# Fitting a minibinder to a YbaB/EbfC family protein

A tryptophan juts from a long helix of the target, a YbaB/EbfC family DNA-binding protein from Amycolatopsis. Together with nearby leucines and a tyrosine, it forms a hydrophobic strip bordered by charged side chains. A 91-residue minibinder lays its first two helices along this strip.

Target sequence: MTGVMAMSGSPDEARAHLDQWAAGLSAKAEKYESVARRTGDLRLSATSVSDFVRVTVRADGSVTDLEFGPKARTVPMPELAALILGTMRRAQAGIAGRVGEVLAAELGDDDPQTRELMLADLRGRFPDPGDEPPEPESGDEAAAQDDEPW

Starting binder sequence: MSAVEQLQEPLRGLRGEFRRLIANAKVGPAPRLAFFLTRVFAQDVLAFAEAVGEYARRYGGEKLEEYERWFDRFIREMEEAIEEAERGIAQ

This is the structural model for those sequences.
């Protein structure tokens, strides 16, 4: 609708509408650059129950940091692996929300179809996890007593 | 310079802005989202180009065929760039 509607009136009036449209698009390009930059700067963290593990991710889901709390060395390795993966998925599940905040701040309600496609893609790639693995028992006593061979 | 020719300058500028967006999307840390936005921008530029083309059909006078060839080439170049962005989204 915009193209034909913008052509109403005299050639000078149509020209003025096209000039305004071009300026608006140039401003939009800057906003898109800002969205891309702010999204690239996002860091999202999650922490496991009892602070055994903290995971930080980028908006593409890649892990940038993995921290263990002081009692993590007491957790049996299979349980710790499950905590790491569950904590990573919880951090990733926040990506769509944080990207949505950036889009709202920069674009408002502009481009709603594209925004919904982007957010649906993110939610599909980084879904809310099901149940987080149960918190493992502290292994302080087990670690002090664990001399078993592998 | 005619009004149509003066409107070609903003189109070249917007094409330049599109090419910068796609180049940045390729090397940025969130390329999938950046390619989504780049495709939206390119579609907006195409809509604007179609409106300028309509202006040229109404007011282009003797040079209409020359303007139409220019716009057809511009649109084809932008459509090729949209396909590149779509490949980036798929990756």
């Amino acid at each position: 609708m915009t193209g034909v509607m913008a052509m109403s009136g005299s050639p000078d009036e149509a020209r003025a509408h096209l000039d305004q449209w071009a300026a608006g698009l140039s401003a939009k390009a800057e906003k898109y650059e800002s969205v891309a930059r702010r999204t690239g700067d996002l860091r999202l963290s999650a922490t496991s129950v009892s602070d055994f593990v903290r995971v930080t991710v980028r908006a593409d889901g890649s892990v940038t940091d993995l921290e263990f709390g002081p009692k993590a060395r007491t957790v049996p390795m299979p349980e710790l692996a499950a905590l790491i993966l569950g904590t990573m998925r919880r951090a990733q599940a926040g990506i769509a929300g944080r990207v949505g905040e950036v889009l709202a701040a920069e674009l408002g309600d502009d481009d709603p179809q594209t925004r919904e496609l982007m957010l649906a893609d993110l939610r599909g790639r980084f879904p809310d996890p099901g149940d987080e693995p149960p918190e493992p028992e502290s292994g302080d006593e087990a670690a002090a007593q664990d001399d078993e061979p592998w | 310079m005619s009004a149509v020719e003066q409107l070609q300058e903003p189109l070249r500028g917007l094409r330049g802005e599109f090419r910068r967006l796609i180049a940045n999307a390729k090397v940025g840390p969130a390329p999938r989202l950046a390619f989504f936005l780049t495709r939206v921008f390119a579609q907006d530029v195409l809509a604007f180009a179609e409106a300028v083309g309509e202006y040229a059909r109404r007011y282009g006078g003797e040079k209409l065929e020359e303007y139409e060839r220019w716009f057809d080439r511009f649109i084809r170049e932008m459509e090729e760039a949209i396909e590149e962005a779509e490949r980036g989204i798929a990756q």

Every structure and every effect on binding described here is computed, and none is measured. Each variant is made from the incumbent, the best design so far, and compared with it. Changes are always to the binder.

## The helical face and its margins

Problem: What comes of phenylalanine in place of Leu37 and valine in place of Ala51?

Solution: Predicted affinity stays about level, and the starting design remains the incumbent. The new ring keeps target Tyr32 but trades Val35 and Met118 for Leu103, Leu107 and Thr114. Valine adds target Gly3, Met7 and Leu18 to alanine's contact with Trp21. Touching more of the target brings no evident advantage here.

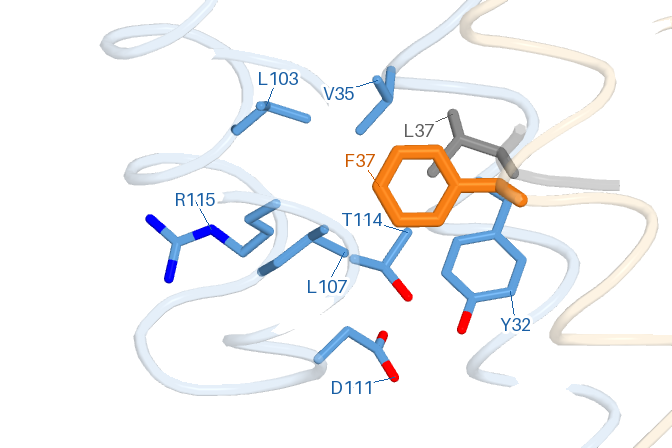
Phenylalanine (orange) in place of binder Leu37 (gray), with target residues including Tyr32, Val35, Leu103 and Leu107 in blue. Dashes in these pictures mark polar contacts in a single prediction; some don't hold up in repeat predictions, and the text doesn't count them.

Problem: How does the binder fare with lysine in place of Arg20 and aspartate in place of Glu54?

Solution: Predicted binding hardly moves, so neither change is kept. Arginine's salt bridge to target Glu33 dwindles to a glancing touch, and the shorter aspartate loses target Met7. Both original contacts appear dispensable.

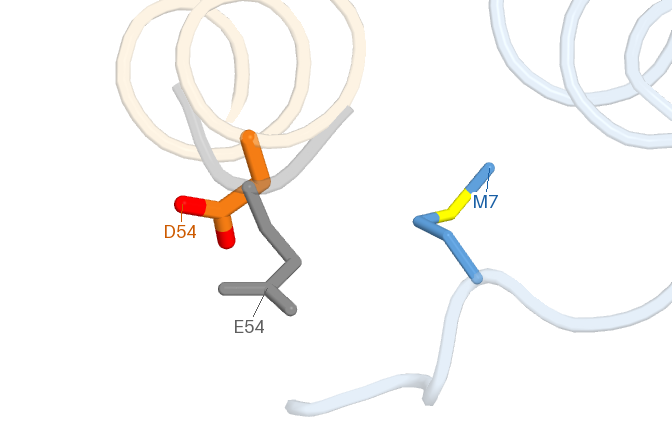
Aspartate in place of binder Glu54, shown with target Met7.

Problem: What about lysine in place of Pro10 and leucine in place of Ala47?

Solution: The pair is predicted to boost binding and is carried forward. Proline only grazes target Ala22, whereas lysine rests against it and forms a salt bridge with target Asp19. Binder position 47 merely brushes target Trp21 either way. The new charge pair may help, as may removing a proline from a helix, but neither change is tested alone.

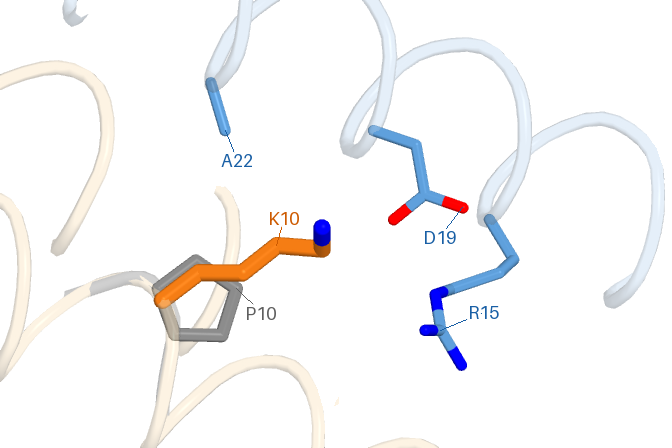
Lysine in place of binder Pro10, with target Arg15, Asp19 and Ala22.

## The aromatic patches and their neighbours

Problem: What follows from glycine in place of Leu37 and alanine in place of Phe41?

Solution: Predicted affinity falls, and the incumbent stays. Leucine covers target Tyr32, Val35 and Met118, while phenylalanine meets target Leu25, Ala29 and Tyr32. Their replacements leave only a faint touch on the tyrosine. Lost hydrophobic burial is a likely cause, and glycine may also loosen the helix.

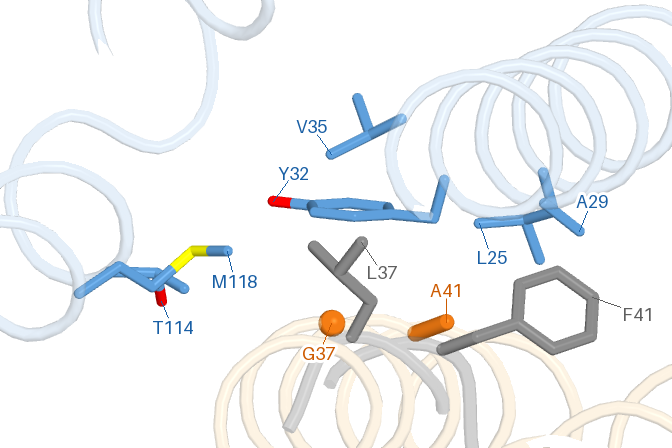
Glycine and alanine in place of binder Leu37 and Phe41, with target Leu25, Ala29, Tyr32, Val35 and Met118.

Problem: What does glutamine in place of Phe48 do?

Solution: It is predicted to diminish binding sharply and is set aside. Phenylalanine spans target Leu18, Trp21, Ala22 and Leu25. Glutamine retains Leu18 and Trp21, even hydrogen-bonding to the tryptophan, but loses the rest. A polar amide seems a poor substitute for hydrocarbon on this oily patch.

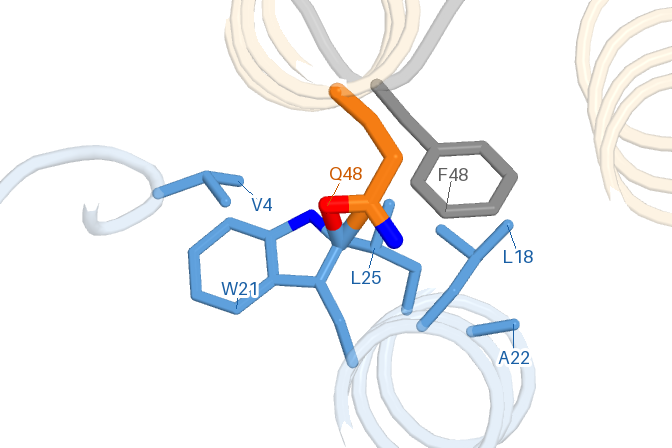
Glutamine in place of binder Phe48, with target Leu18, Trp21, Ala22 and Leu25.

Problem: What happens with tyrosine in place of Leu7 and asparagine in place of Leu21?

Solution: Predicted affinity falls steeply, so the incumbent stands. Binder Leu7 lies against target Arg15 and Leu18; tyrosine keeps the latter and hydrogen-bonds to the Arg15 backbone and to target Asp19, which loses its salt bridge with binder Lys10. Asparagine gives up leucine's hold on target Ala29 and Glu33. Either change could be responsible.

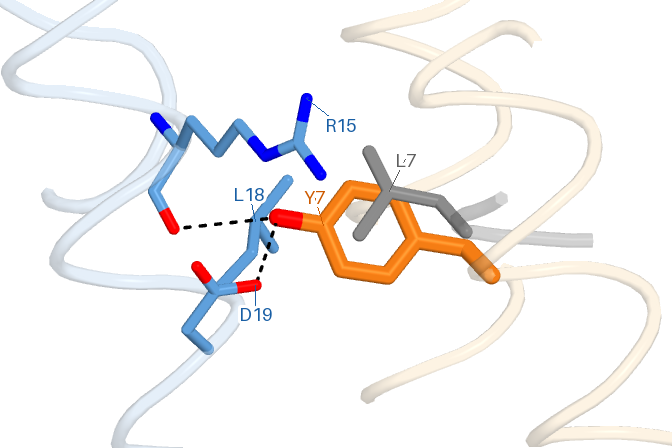
Tyrosine in place of binder Leu7, with target Arg15, Leu18 and Asp19.

Problem: How does methionine in place of Phe36 compare?

Solution: Predicted affinity rises, making this variant the incumbent. The ring touches target Thr114, Leu117 and Met118, while methionine exchanges Thr114 for Asp121. A flexible nonpolar chain may follow this helix more comfortably than a rigid ring. Farther away, binder Tyr55 and Arg58 regain contact with target Met7.

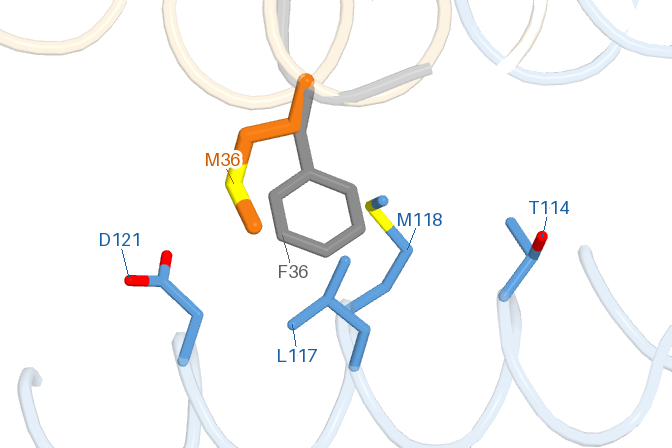
Methionine in place of binder Phe36, with target Thr114, Leu117, Met118 and Asp121.

## Between target Trp21 and Glu33

Problem: What results from phenylalanine in place of Leu14 and arginine in place of Leu21?

Solution: Together they are predicted to diminish binding, and both are dropped. Phenylalanine keeps target Leu25 and adds Ala22. Arginine gains a salt bridge to target Glu33 and a hydrogen bond to the Ala29 backbone, but leaves Tyr32. Binder Lys10 and Glu17 also lose their bonds to target Asp19 and Ser26, respectively, so the new contacts may not repay those displaced.

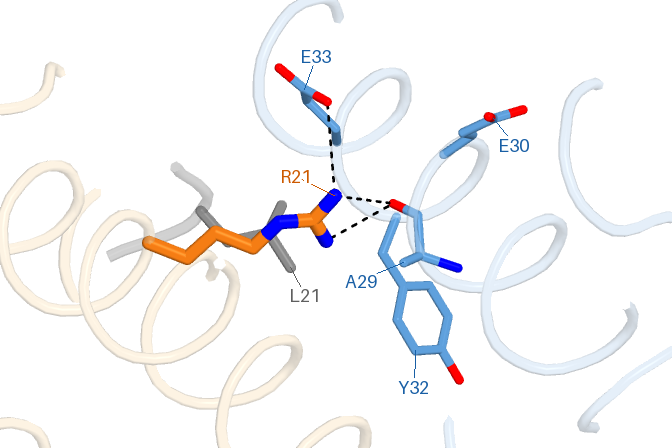
Arginine in place of binder Leu21, with target Ala29, Glu30, Tyr32 and Glu33.

Problem: And proline in place of Leu21, with leucine in place of Ala51?

Solution: There is a large fall in predicted affinity, and the incumbent holds. Proline loses target Ala29, Tyr32 and Glu33, while the new leucine reaches target Leu18 as well as Trp21. The whole binder shifts, taking its Gln6 and Leu7 away from target Arg15. Proline plausibly distorts the first helix, though the added bulk at position 51 may contribute.

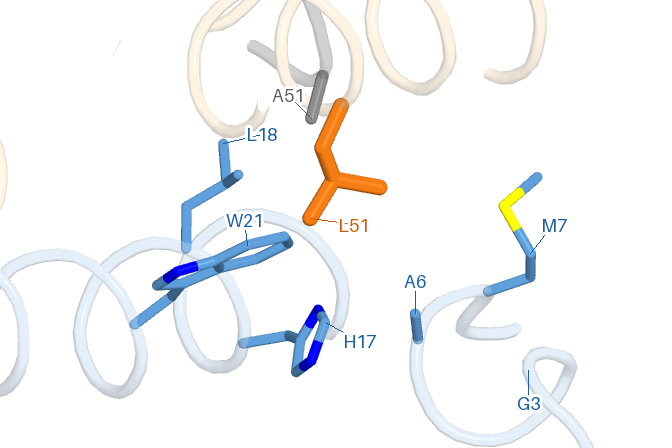
Leucine in place of binder Ala51, with target Met7, His17, Leu18 and Trp21.

Problem: What is the effect of valine in place of Leu21?

Solution: This change alone is predicted to diminish binding greatly and is not kept. Valine still meets target Glu33 but misses Ala29 and Tyr32. It is shorter than leucine and less suited to a helix, which suggests that shape matters here beyond simple hydrophobicity.

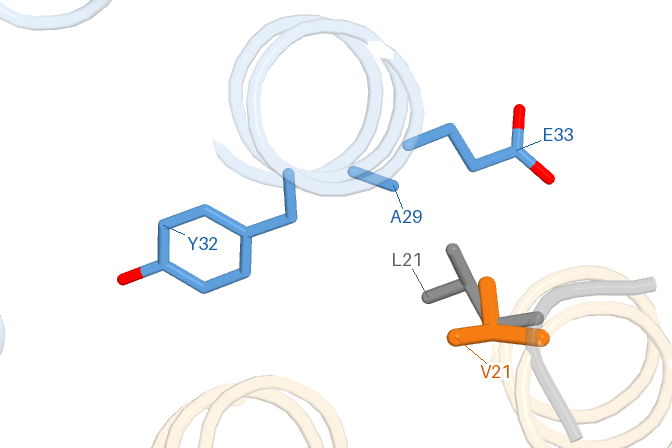
Valine in place of binder Leu21, with target Ala29, Tyr32 and Glu33.

Problem: What comes of lysine in place of Glu17 and leucine in place of Phe48?

Solution: Predicted affinity is much the same, and the incumbent stays. Lysine exchanges glutamate's hydrogen bond with target Ser26 for a salt bridge to Glu30. Leucine loses target Leu18 but still covers Trp21, Ala22 and Leu25, apparently preserving the nonpolar cover that glutamine lacks.

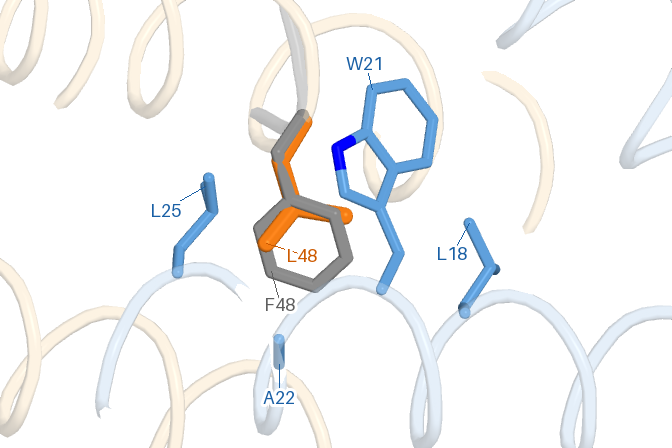
Leucine in place of binder Phe48, with target Leu18, Trp21, Ala22 and Leu25.

## The polar borders and the tryptophan patch

Problem: How do methionine in place of Val40 and lysine in place of Asp44 fare?

Solution: They leave predicted binding about even and are not adopted. Methionine moves from valine's partner, target Tyr32, to Thr114 and Leu117. The charge reversal swaps a salt bridge with target Lys28 for one with Asp111. Having partners of both signs nearby may explain the tolerance.

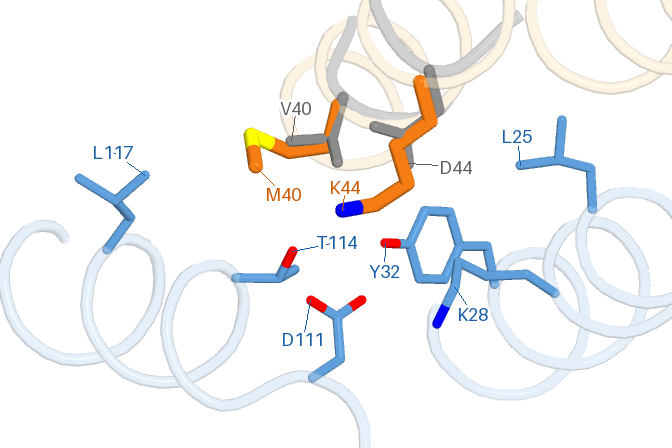
Methionine and lysine in place of binder Val40 and Asp44, with target Lys28, Tyr32, Asp111, Thr114 and Leu117.

Problem: What does histidine in place of Asn24 do?

Solution: Predicted affinity holds steady, and asparagine stays. Both side chains hydrogen-bond to target Glu33, so they seem to do the same job.

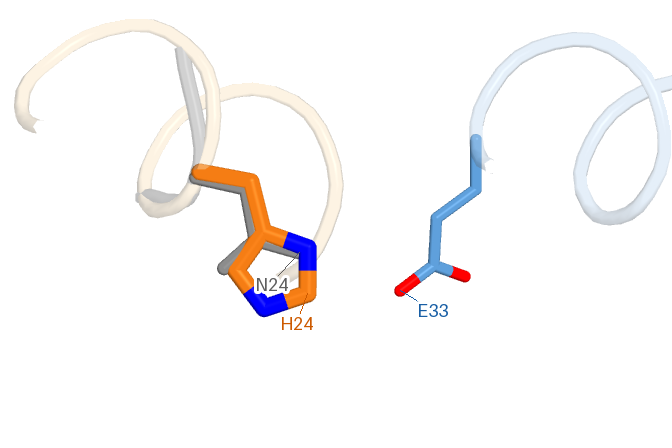
Histidine in place of binder Asn24, with target Glu33.

Problem: What about tyrosine in place of Gln6 and glutamine in place of Arg32?

Solution: Predicted affinity falls a long way, leaving the incumbent in place. Binder Gln6 hydrogen-bonds to target Arg15, whereas tyrosine turns to Asp19. Removing arginine relieves a close approach to the like-charged target Arg125 but sacrifices the salt bridge with Asp121. The losses lie at opposite ends of the interface, and either could matter.

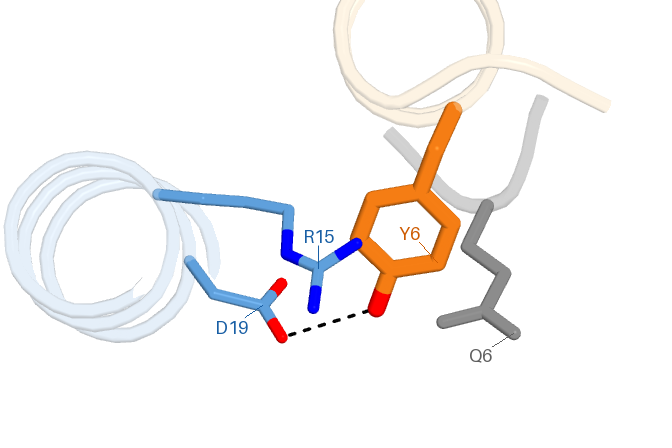
Tyrosine in place of binder Gln6, with target Arg15 and Asp19.

Problem: What happens with glutamine in place of Glu17 and leucine in place of Phe48?

Solution: No clear difference in binding is predicted, so neither is kept. Glutamine preserves the hydrogen bond to target Ser26 and also bonds to its backbone, suggesting that the negative charge is optional. Leucine again gives up target Leu18 while covering the rest of the patch.

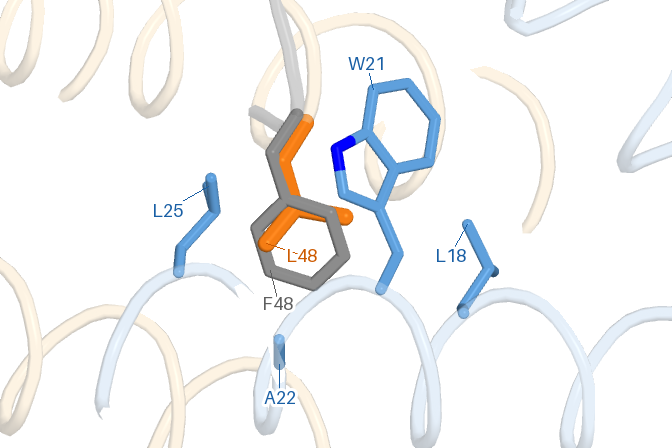
Leucine in place of binder Phe48, among target Leu18, Trp21, Ala22 and Leu25.

Problem: And leucine in place of Phe48, with phenylalanine in place of Trp70?

Solution: Predicted affinity is essentially unchanged, and the incumbent remains. Leucine keeps target Trp21, Ala22 and Leu25 as before. Position 70, on the binder's third helix, has no lasting contact with the target with either ring.

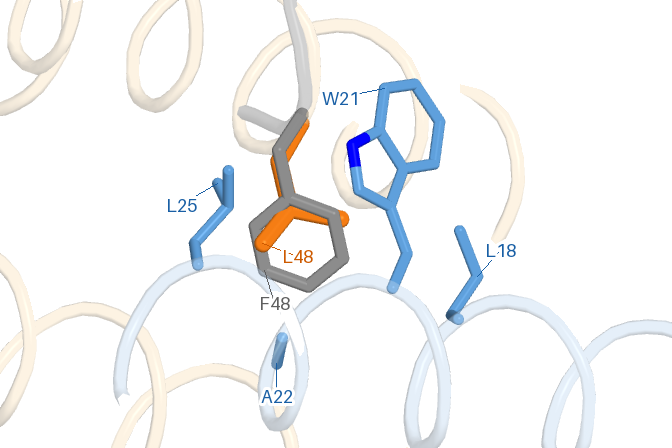
Target Leu18, Trp21, Ala22 and Leu25, with leucine in place of binder Phe48.

## The binder's loop and the start of its second helix

Problem: What follows from leucine in place of Phe18 and asparagine in place of Gly28?

Solution: The variant is predicted to boost binding and becomes the incumbent. Where glycine has no steady partner, asparagine hydrogen-bonds to the backbone of target Ala36. Nearby, binder Ala30 gains target Ala59 and binder Leu33 gains target Thr39, although binder Leu21 slips off target Ala29. Neither side chain at binder position 18 holds the target, but an effect on internal packing is possible, so the credit cannot be assigned.

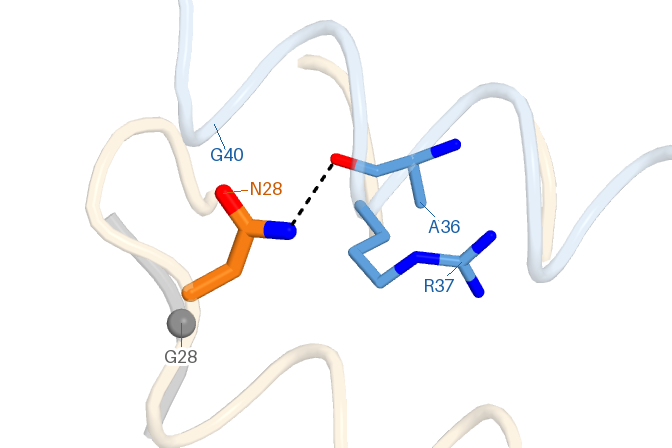
Asparagine in place of binder Gly28, with target Ala36, Arg37 and Gly40.

Problem: How does methionine in place of Leu37 compare?

Solution: Predicted affinity is about equal, and leucine is retained. Both nestle against target Tyr32, Val35, Ala36 and Met118, consistent with a pocket that accepts several sizeable nonpolar side chains.

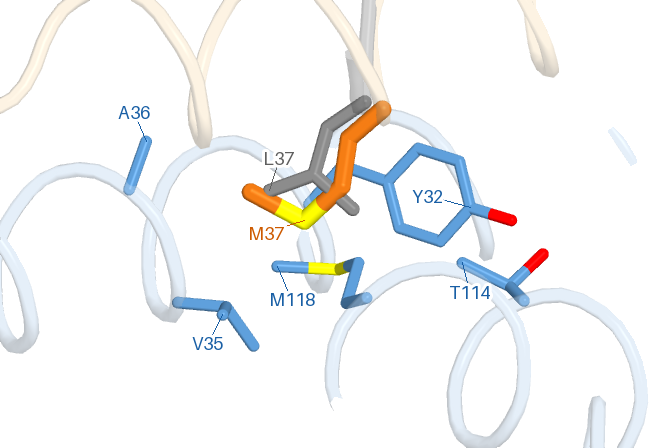
Methionine in place of binder Leu37, with target Tyr32, Val35, Ala36 and Met118.

## The whole interface

The best design overall carries Lys10, Leu18, Asn28, Met36 and Leu47, and its predicted binding is far better than that of the start, with a confidently modelled interface.

Final binder sequence: MSAVEQLQEKLRGLRGELRRLIANAKVNPAPRLAFMLTRVFAQDVLLFAEAVGEYARRYGGEKLEEYERWFDRFIREMEEAIEEAERGIAQ

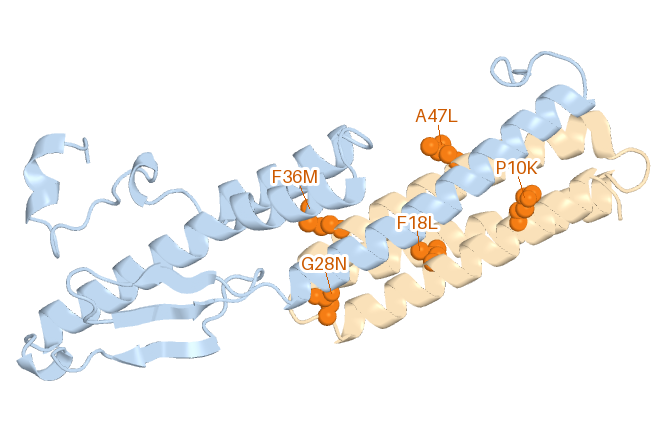
The final complex, with the target pale blue, the binder pale orange and side chains that differ from the start as orange spheres.

The predictions favor continuous nonpolar cover along the target's long helix. Binder position 48 needs phenylalanine or leucine against target Trp21 and Leu25. Position 21 does best with leucine, as every variant replacing it has lower predicted affinity. Positions 37 and 41 appear to need hydrophobic bulk around target Tyr32, though they are trimmed only together. At position 36, methionine is preferred to phenylalanine beside target Met118.

Around this core, the predictions favor binder Lys10 with Leu47, Asn28 with Leu18, and keeping Gln6 and Arg32 opposite target Arg15 and Asp121; each preference rests on paired changes. The salt bridge from binder Lys10 is absent in the final model and seems inessential. Binder positions 17, 20, 24, 40, 44 and 54 tolerate the alternatives tried.

What the predictions advise against is shrinking the hydrophobic core, putting proline in the first helix, or trading nonpolar cover of the target's tryptophan for a hydrogen bond.